Interviewer: The target is a histidine kinase from Pseudomonadota: MSGTILMSRENPEGFKLEELAEKLRHEVQAKTLNIAGDPRIEAQTVVNNNAQIIGLLFQIEALQRQSFAVMAQIRPDEGPTGKPRVGEGS

The starting nanobody, numbered sequentially, is: QVQLVESGGRLVQTGGSLRLSCAASGDTFSIFAMGWFRQAPGKEREFVAAIFELEGGLYYADSVAGRFTISRDNAKNTVALQMNSLKPEDTAIYYCAALLRISSTYFRFYWGQGTQVTVSS

Folding the sequences together gives this model.
């Protein structure tokens, strides 16, 4: 099971995708602020890339939360096995 | 294009308080983040506090955390910095900054002209 990062039935100790994305986004935001004052073109290129990354991470968070909220409205899976589905909205 | 106008810098005593304000005008719908940076004589410009447009995006430099509070008036595209418990090392030119989204793949910081804050001992 090495290499599996996200929470699942096989990896219940893994990270929730939206929580991991949020942590990464906050770190990228902080890094971007720390270099914002550097006038060199290389630094401002990184600022530009980081700003795009921040937006993409936020979109990952939003989509995952939407998916989880939708799945949480579904009643537990009562198919042939009767096993409830694991869901968590956050 | 955005124009940033800072106000509120002045001389204050150690332990005092001061509120800076920055008004943004022009293409303000493109603003992705706004904040404050400062530059003391002989030092590099350093981050102080910022708000990102995204929810929950308040950031503070460690040196000012707990003493400074950044806030935003959404109706006026204004950001303010409340500075309490001021110390002589807070003496600097304070710059308002805005990170603008120029296009989907092009972002840049724009800067105001600065306002001087001097904290006397």
């Amino acid at each position: 099971m090495s290499g599996t990062i996200l929470m699942s039935r096989e990896n219940p100790e893994g990270f929730k995708l939206e929580e991991l994305a949020e942590k990464l986004r906050h770190e990228v935001q902080a890094k971007t602020l720390n270099i914002a004052g550097d006038p060199r073109i290389e630094a401002q290129t990184v600022v530009n890339n980081n700003a795009q990354i921040i937006g993409l991470l936020f979109q990952i968070e939003a989509l995952q939360r939407q998916s989880f909220a939708v799945m949480a409205q579904i009643r537990p899976d009562e198919g042939p096995t009767g096993k409830p589905r694991v869901g968590e909205g956050s | 294009q955005v124009q940033l106008v800072e106000s509120g810098g002045r001389l204050v005593q150690t332990g005092g308080s001061l509120r800076l304000s920055c008004a943004a005008s022009g293409d303000t719908f493109s603003i992705f983040a706004m904040g404050w940076f400062r530059q003391a004589p002989g030092k590099e410009r350093e981050f102080v506090a910022a708000i990102f447009e995204l929810e929950g995006g308040l950031y503070y430099a460690d040196s000012v955390a707990g003493r400074f509070t950044i806030s935003r008036d959404n109706a006026k595209n204004t950001v303010a910095l409340q500075m309490n418990s001021l110390k002589p090392e807070d003496t600097a030119i304070y710059y308002c900054a805005a990170l603008l989204r120029i296009s989907s793949t092009y972002f840049r910081f724009y800067w105001g002209q600065g306002t001087q804050v001097t904290v006397s001992s």

Designer: All structures and binding effects here are computed predictions, not laboratory measurements.

Interviewer: Does E55Y with Y106A make the nanobody less effective at binding?

Designer: Yes, it is predicted to be less effective. In CDR2, E55 only grazes target R25, whereas tyrosine lies against target R25, I54 and F58. In CDR3, position 106 stays marginal, but neighbouring T105 loses its packing against target Q52. That loss may outweigh the gain, though neither mutation is isolated.

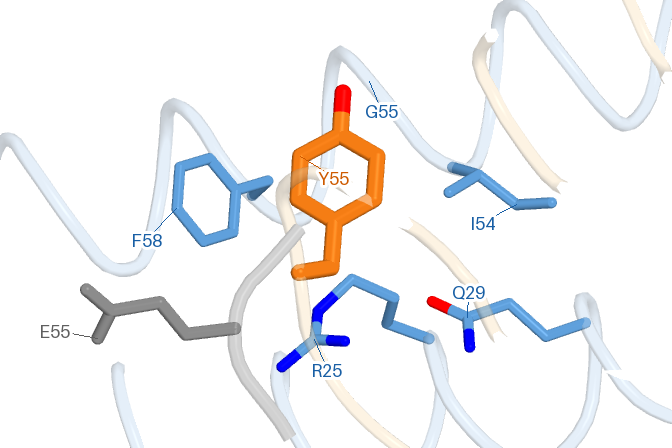
E55Y is shown near target R25, I54 and F58, with the old side chain gray, the new one orange and target residues blue. Dashes in these pictures mark polar contacts in a single prediction; a bond that most other predictions lack is treated as absent in the text.

Interviewer: Is binding diminished with F52H and L54M?

Designer: Yes, sharply, in the prediction. In the parent's CDR2, F52 rests on target Q29 and L33, and L54 on target F58. The variant has no reliable pose, so its contacts are unknown.

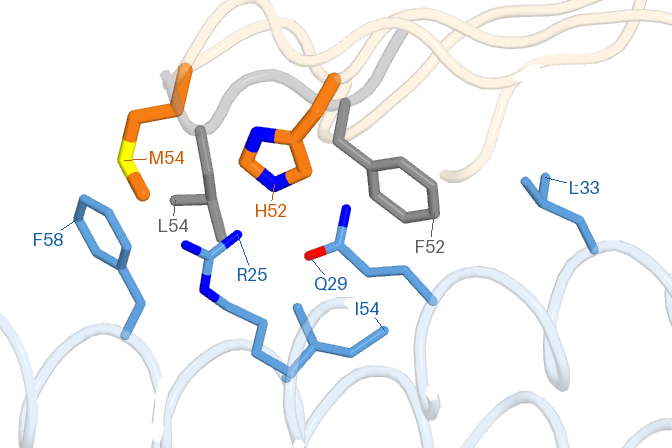
F52H and L54M are overlaid on the parent's pose near target Q29, L33 and F58.

Interviewer: Would swapping the parent for the F52L variant improve our hit?

Designer: No, it is a large predicted setback. Again there is no trustworthy placement. Leucine is still hydrophobic, which suggests that covering target Q29 and L33 depends on the size and shape of the six-membered ring.

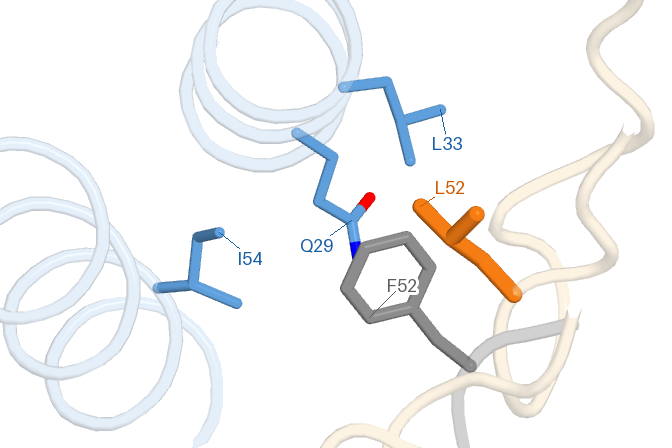
F52L is shown beside target Q29, L33 and I54.

Interviewer: Does L54T render the binder less effective?

Designer: Yes, far less, as modelled. Threonine still meets target F58 and adds packing and a hydrogen bond with target R25. Perhaps its polar, branched side chain suits F58 poorly, but the contacts alone don't explain the drop.

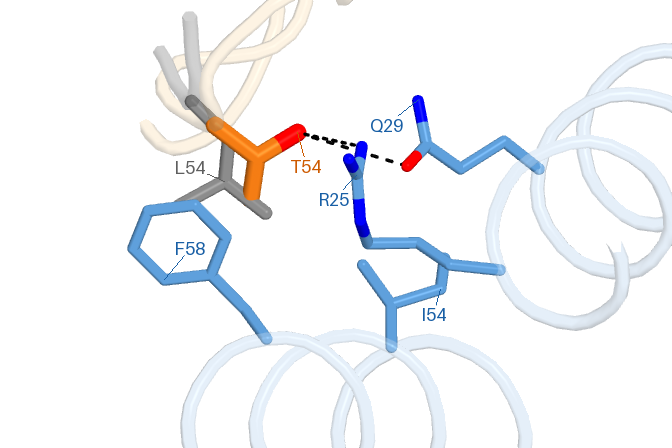
L54T is shown near target R25 and F58.

Interviewer: Is binding diminished in the L54P variant?

Designer: No, predicted binding is essentially undiminished. Proline gives up target F58, but binder F32 in CDR1 picks it up while leaving target A51, and binder G56's backbone hydrogen-bonds to target Q29. This rearrangement may compensate. The parent keeps leucine.

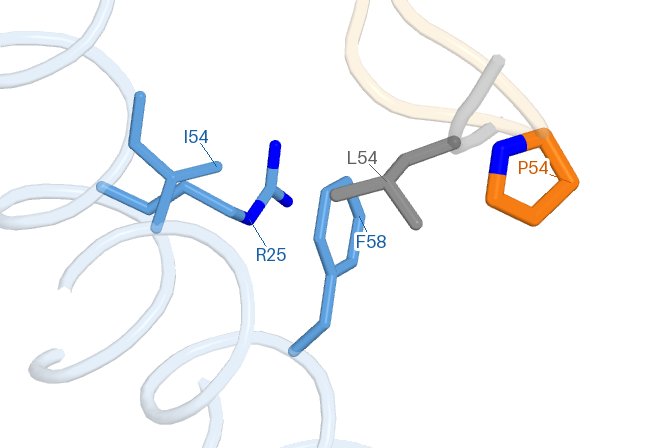
L54P is shown near target R25, I54 and F58.

Interviewer: Would L99W improve our hit?

Designer: No, it computes as a lateral change. In CDR3, L99 merely brushes target V47 and A51, while tryptophan presses against both and reaches target T32 and I54. The extra contact brings no evident benefit, and leucine stays.

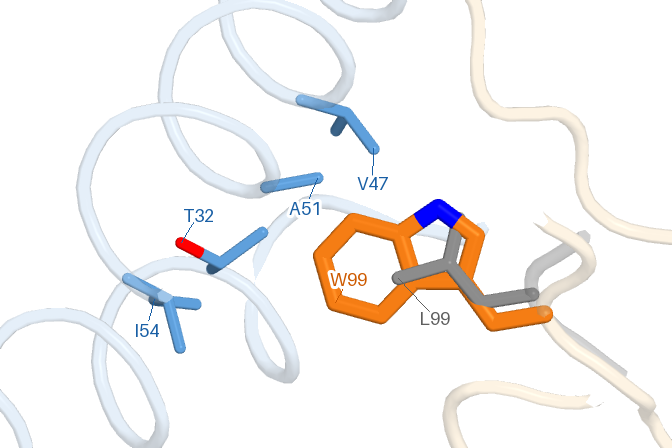
L99W is shown with target T32, V47, A51 and I54.

Interviewer: Do A50S and Y59E together make the binder less effective?

Designer: Yes, the predicted loss is large. The parent's A50 and Y59, both in CDR2, touch target L33, and Y59 hydrogen-bonds to target H26 and Q29. The variant cannot be placed confidently. Polar groups around that leucine may be costly, but either mutation could be responsible.

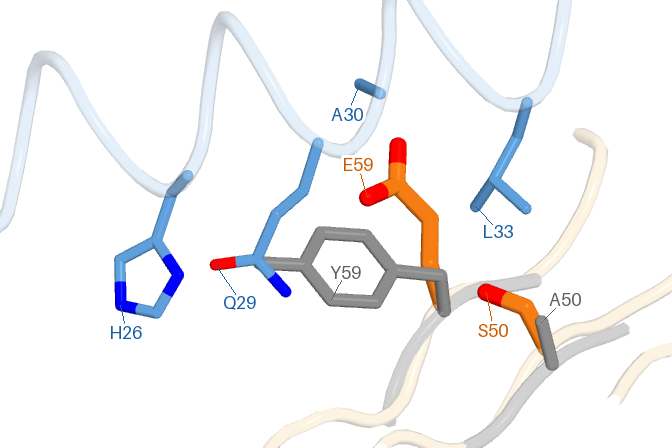
A50S and Y59E are overlaid on the parent's pose near target H26, Q29 and L33.

Interviewer: Is binding diminished with T105Q?

Designer: Yes, predicted binding is diminished. Both residues lean on target Q52 and hydrogen-bond through their backbone to target N48 and Q52. Binder Y59 even gains a bond to target H26's backbone, so the contacts leave this decline unexplained.

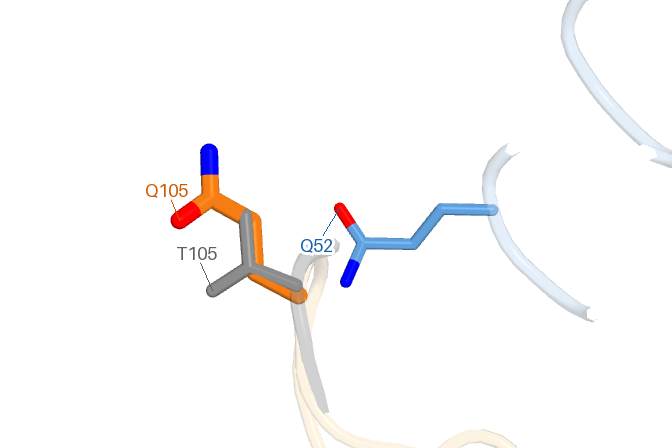
T105Q is shown beside target Q52.

Interviewer: Would switching to G56Y be an improvement?

Designer: No, the prediction is about level. Neither glycine nor tyrosine holds a lasting target contact at this CDR2 position, which probably explains the indifference. The parent stands.

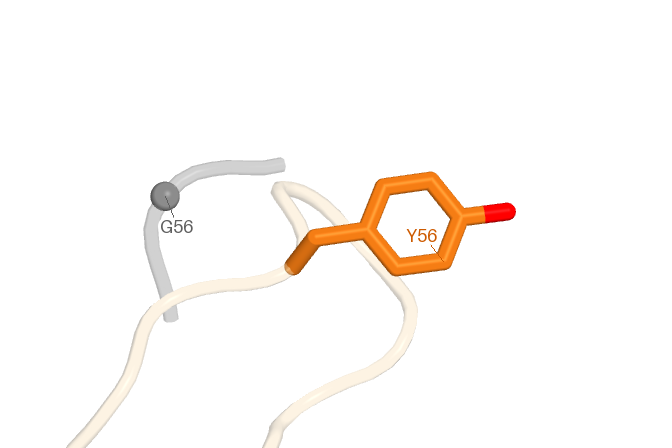
G56Y is shown with the parent overlaid on the new pose and no target residue close enough to draw.

Interviewer: Do Y106L and F107W render the binder less effective?

Designer: Yes, weaker binding is expected. Position 106 still just skims target N48. Tryptophan preserves F107's backbone bond to that residue and its packing against target A51 and Q52. However, binder L99 replaces F32 against target A51, and binder T105 stops packing against target Q52. The larger ring may disturb the fit, though it isn't tested alone.

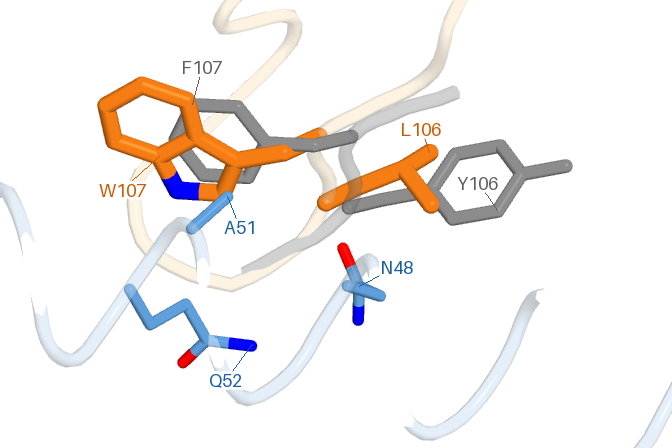
Y106L and F107W are shown near target N48, A51 and Q52.

Interviewer: Is binding diminished with F52T and F107I?

Designer: Yes, the computed drop is steep. The rings that meet target Q29 and L33 on one side and A51 and Q52 on the other are gone, and no dependable pose emerges. Given F52L, the mutation at 52 could suffice.

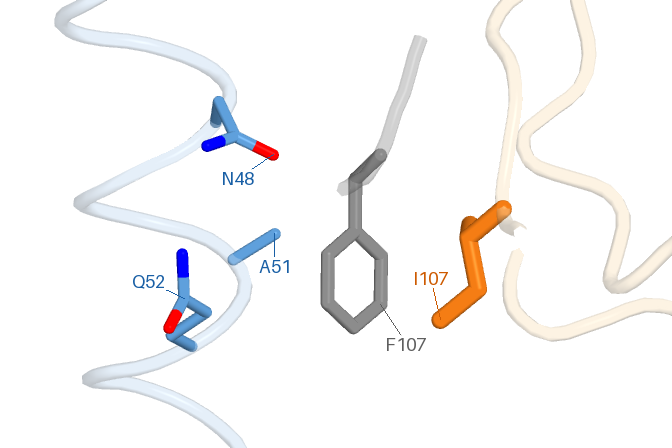
F107I is overlaid on the parent's pose near target N48, A51 and Q52.

Interviewer: Would A50Y improve on the parent?

Designer: No, it is a major modelled setback. Tyrosine contacts target L33, as alanine does, and gains no other partner. The position may lack room for a ring, although the contacts don't establish that.

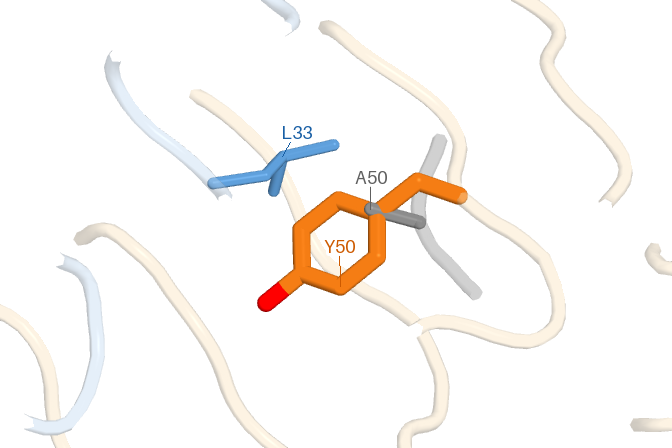
A50Y is shown beside target L33.

Interviewer: Does F52Y with F107W make the binder less effective?

Designer: Yes, far less, by prediction. Both positions stay aromatic, yet there is no convincing pose to show whether their packing against target L33 and A51, respectively, survives. This round cannot separate the two mutations.

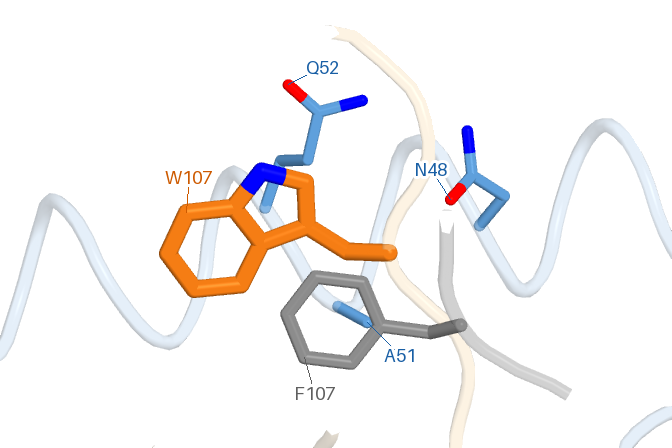
F107W is shown near target N48, A51 and Q52.

Interviewer: Is binding diminished in the Y59I variant?

Designer: No, it is expected to hold about steady. Isoleucine loses the hydrogen bonds to target H26 and Q29 but still covers Q29 and L33. Possibly in compensation, binder G56's backbone bonds to target R25 and Q29, and framework F37 reaches target L33. The starting design remains the parent.

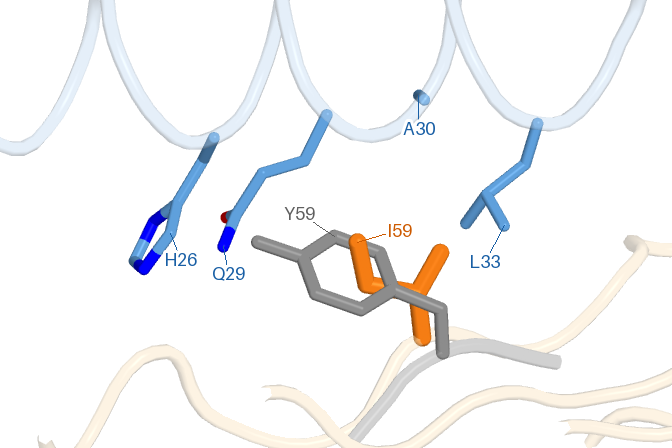
Y59I is shown with target H26, Q29, A30 and L33.

Interviewer: Would F52Y with G57S improve our hit?

Designer: Yes, it is a predicted improvement, and becomes the parent. Y52 keeps the ring against target Q29 and L33, reaches target I54 and hydrogen-bonds to Q29's backbone. Binder S57 also bonds to Q29, where glycine had no stable contact, and binder E55 settles against target R25. Adding hydrogen bonds while preserving packing plausibly helps, but the credit belongs to the pair.

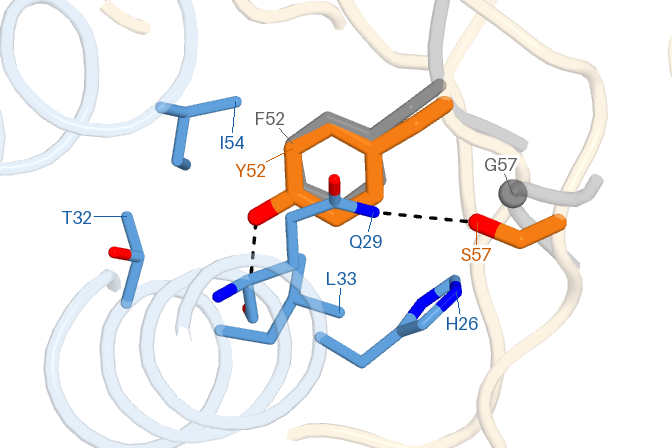
F52Y and G57S are shown near target Q29, L33 and I54.

Interviewer: Does E55D render this parent less effective?

Designer: No, it is predicted to be more effective, and the mutation is kept. In this parent, E55 forms a salt bridge with target R25, lies against target R25 and F58, and hydrogen-bonds to target Q29. Aspartate retains only the salt bridge. Its shorter side chain may pair the charges with less flexibility to lose.

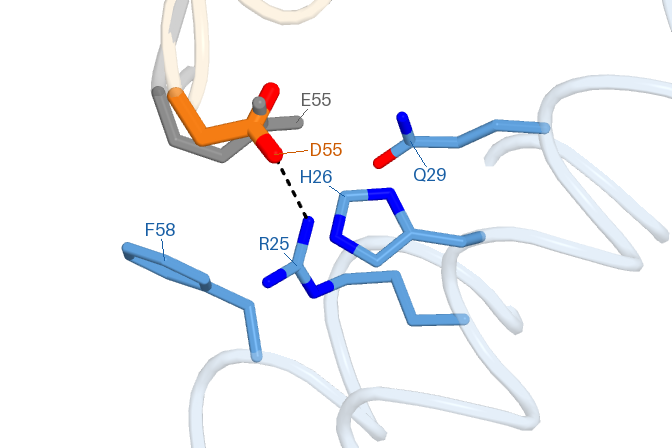
E55D is shown near target R25, Q29 and F58.

Interviewer: Which design is best overall?

Designer: The one carrying F52Y, E55D and G57S, with a confidently modelled interface and far better predicted binding than the start: QVQLVESGGRLVQTGGSLRLSCAASGDTFSIFAMGWFRQAPGKEREFVAAIYELDGSLYYADSVAGRFTISRDNAKNTVALQMNSLKPEDTAIYYCAALLRISSTYFRFYWGQGTQVTVSS

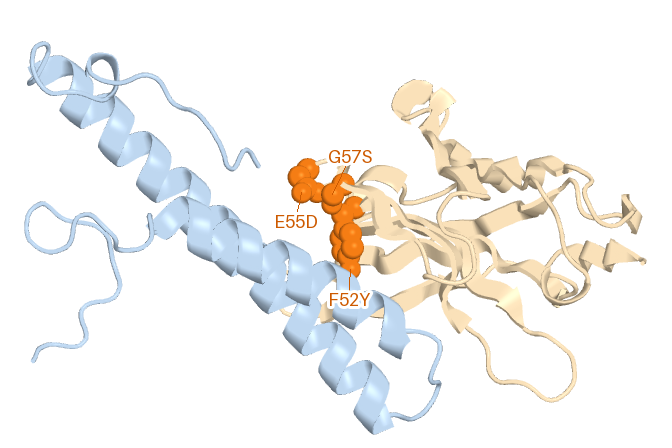
The final complex is shown with the target pale blue, the binder pale orange and the side chains of F52Y, E55D and G57S as orange spheres.

Interviewer: What does this target want from a binder?

Designer: The predictions favor hydrophobic cover for its helices, supported by well-placed polar bonds. Binder F47, a small A50, Y52 and Y59 surround target L33. Y52, S57 and Y59 hydrogen-bond to target Q29, though isoleucine is tolerated at 59, and a short acid at 55 pairs with target R25.

Binder L54 meets target F58, and F32 covers target A51 and I54. The backbones of binder T105 and F107 bond to target N48, while the binder's aromatic F37, F109 and W111 cover the patch around target A36 and G37.

The predictions disfavor leucine at 52, tyrosine at 50, threonine at 54 and glutamine at 105, along with both pairs containing F107W and the polar pair at 50 and 59. They appear to reward side chains that fit more than side chains that simply touch more of the target.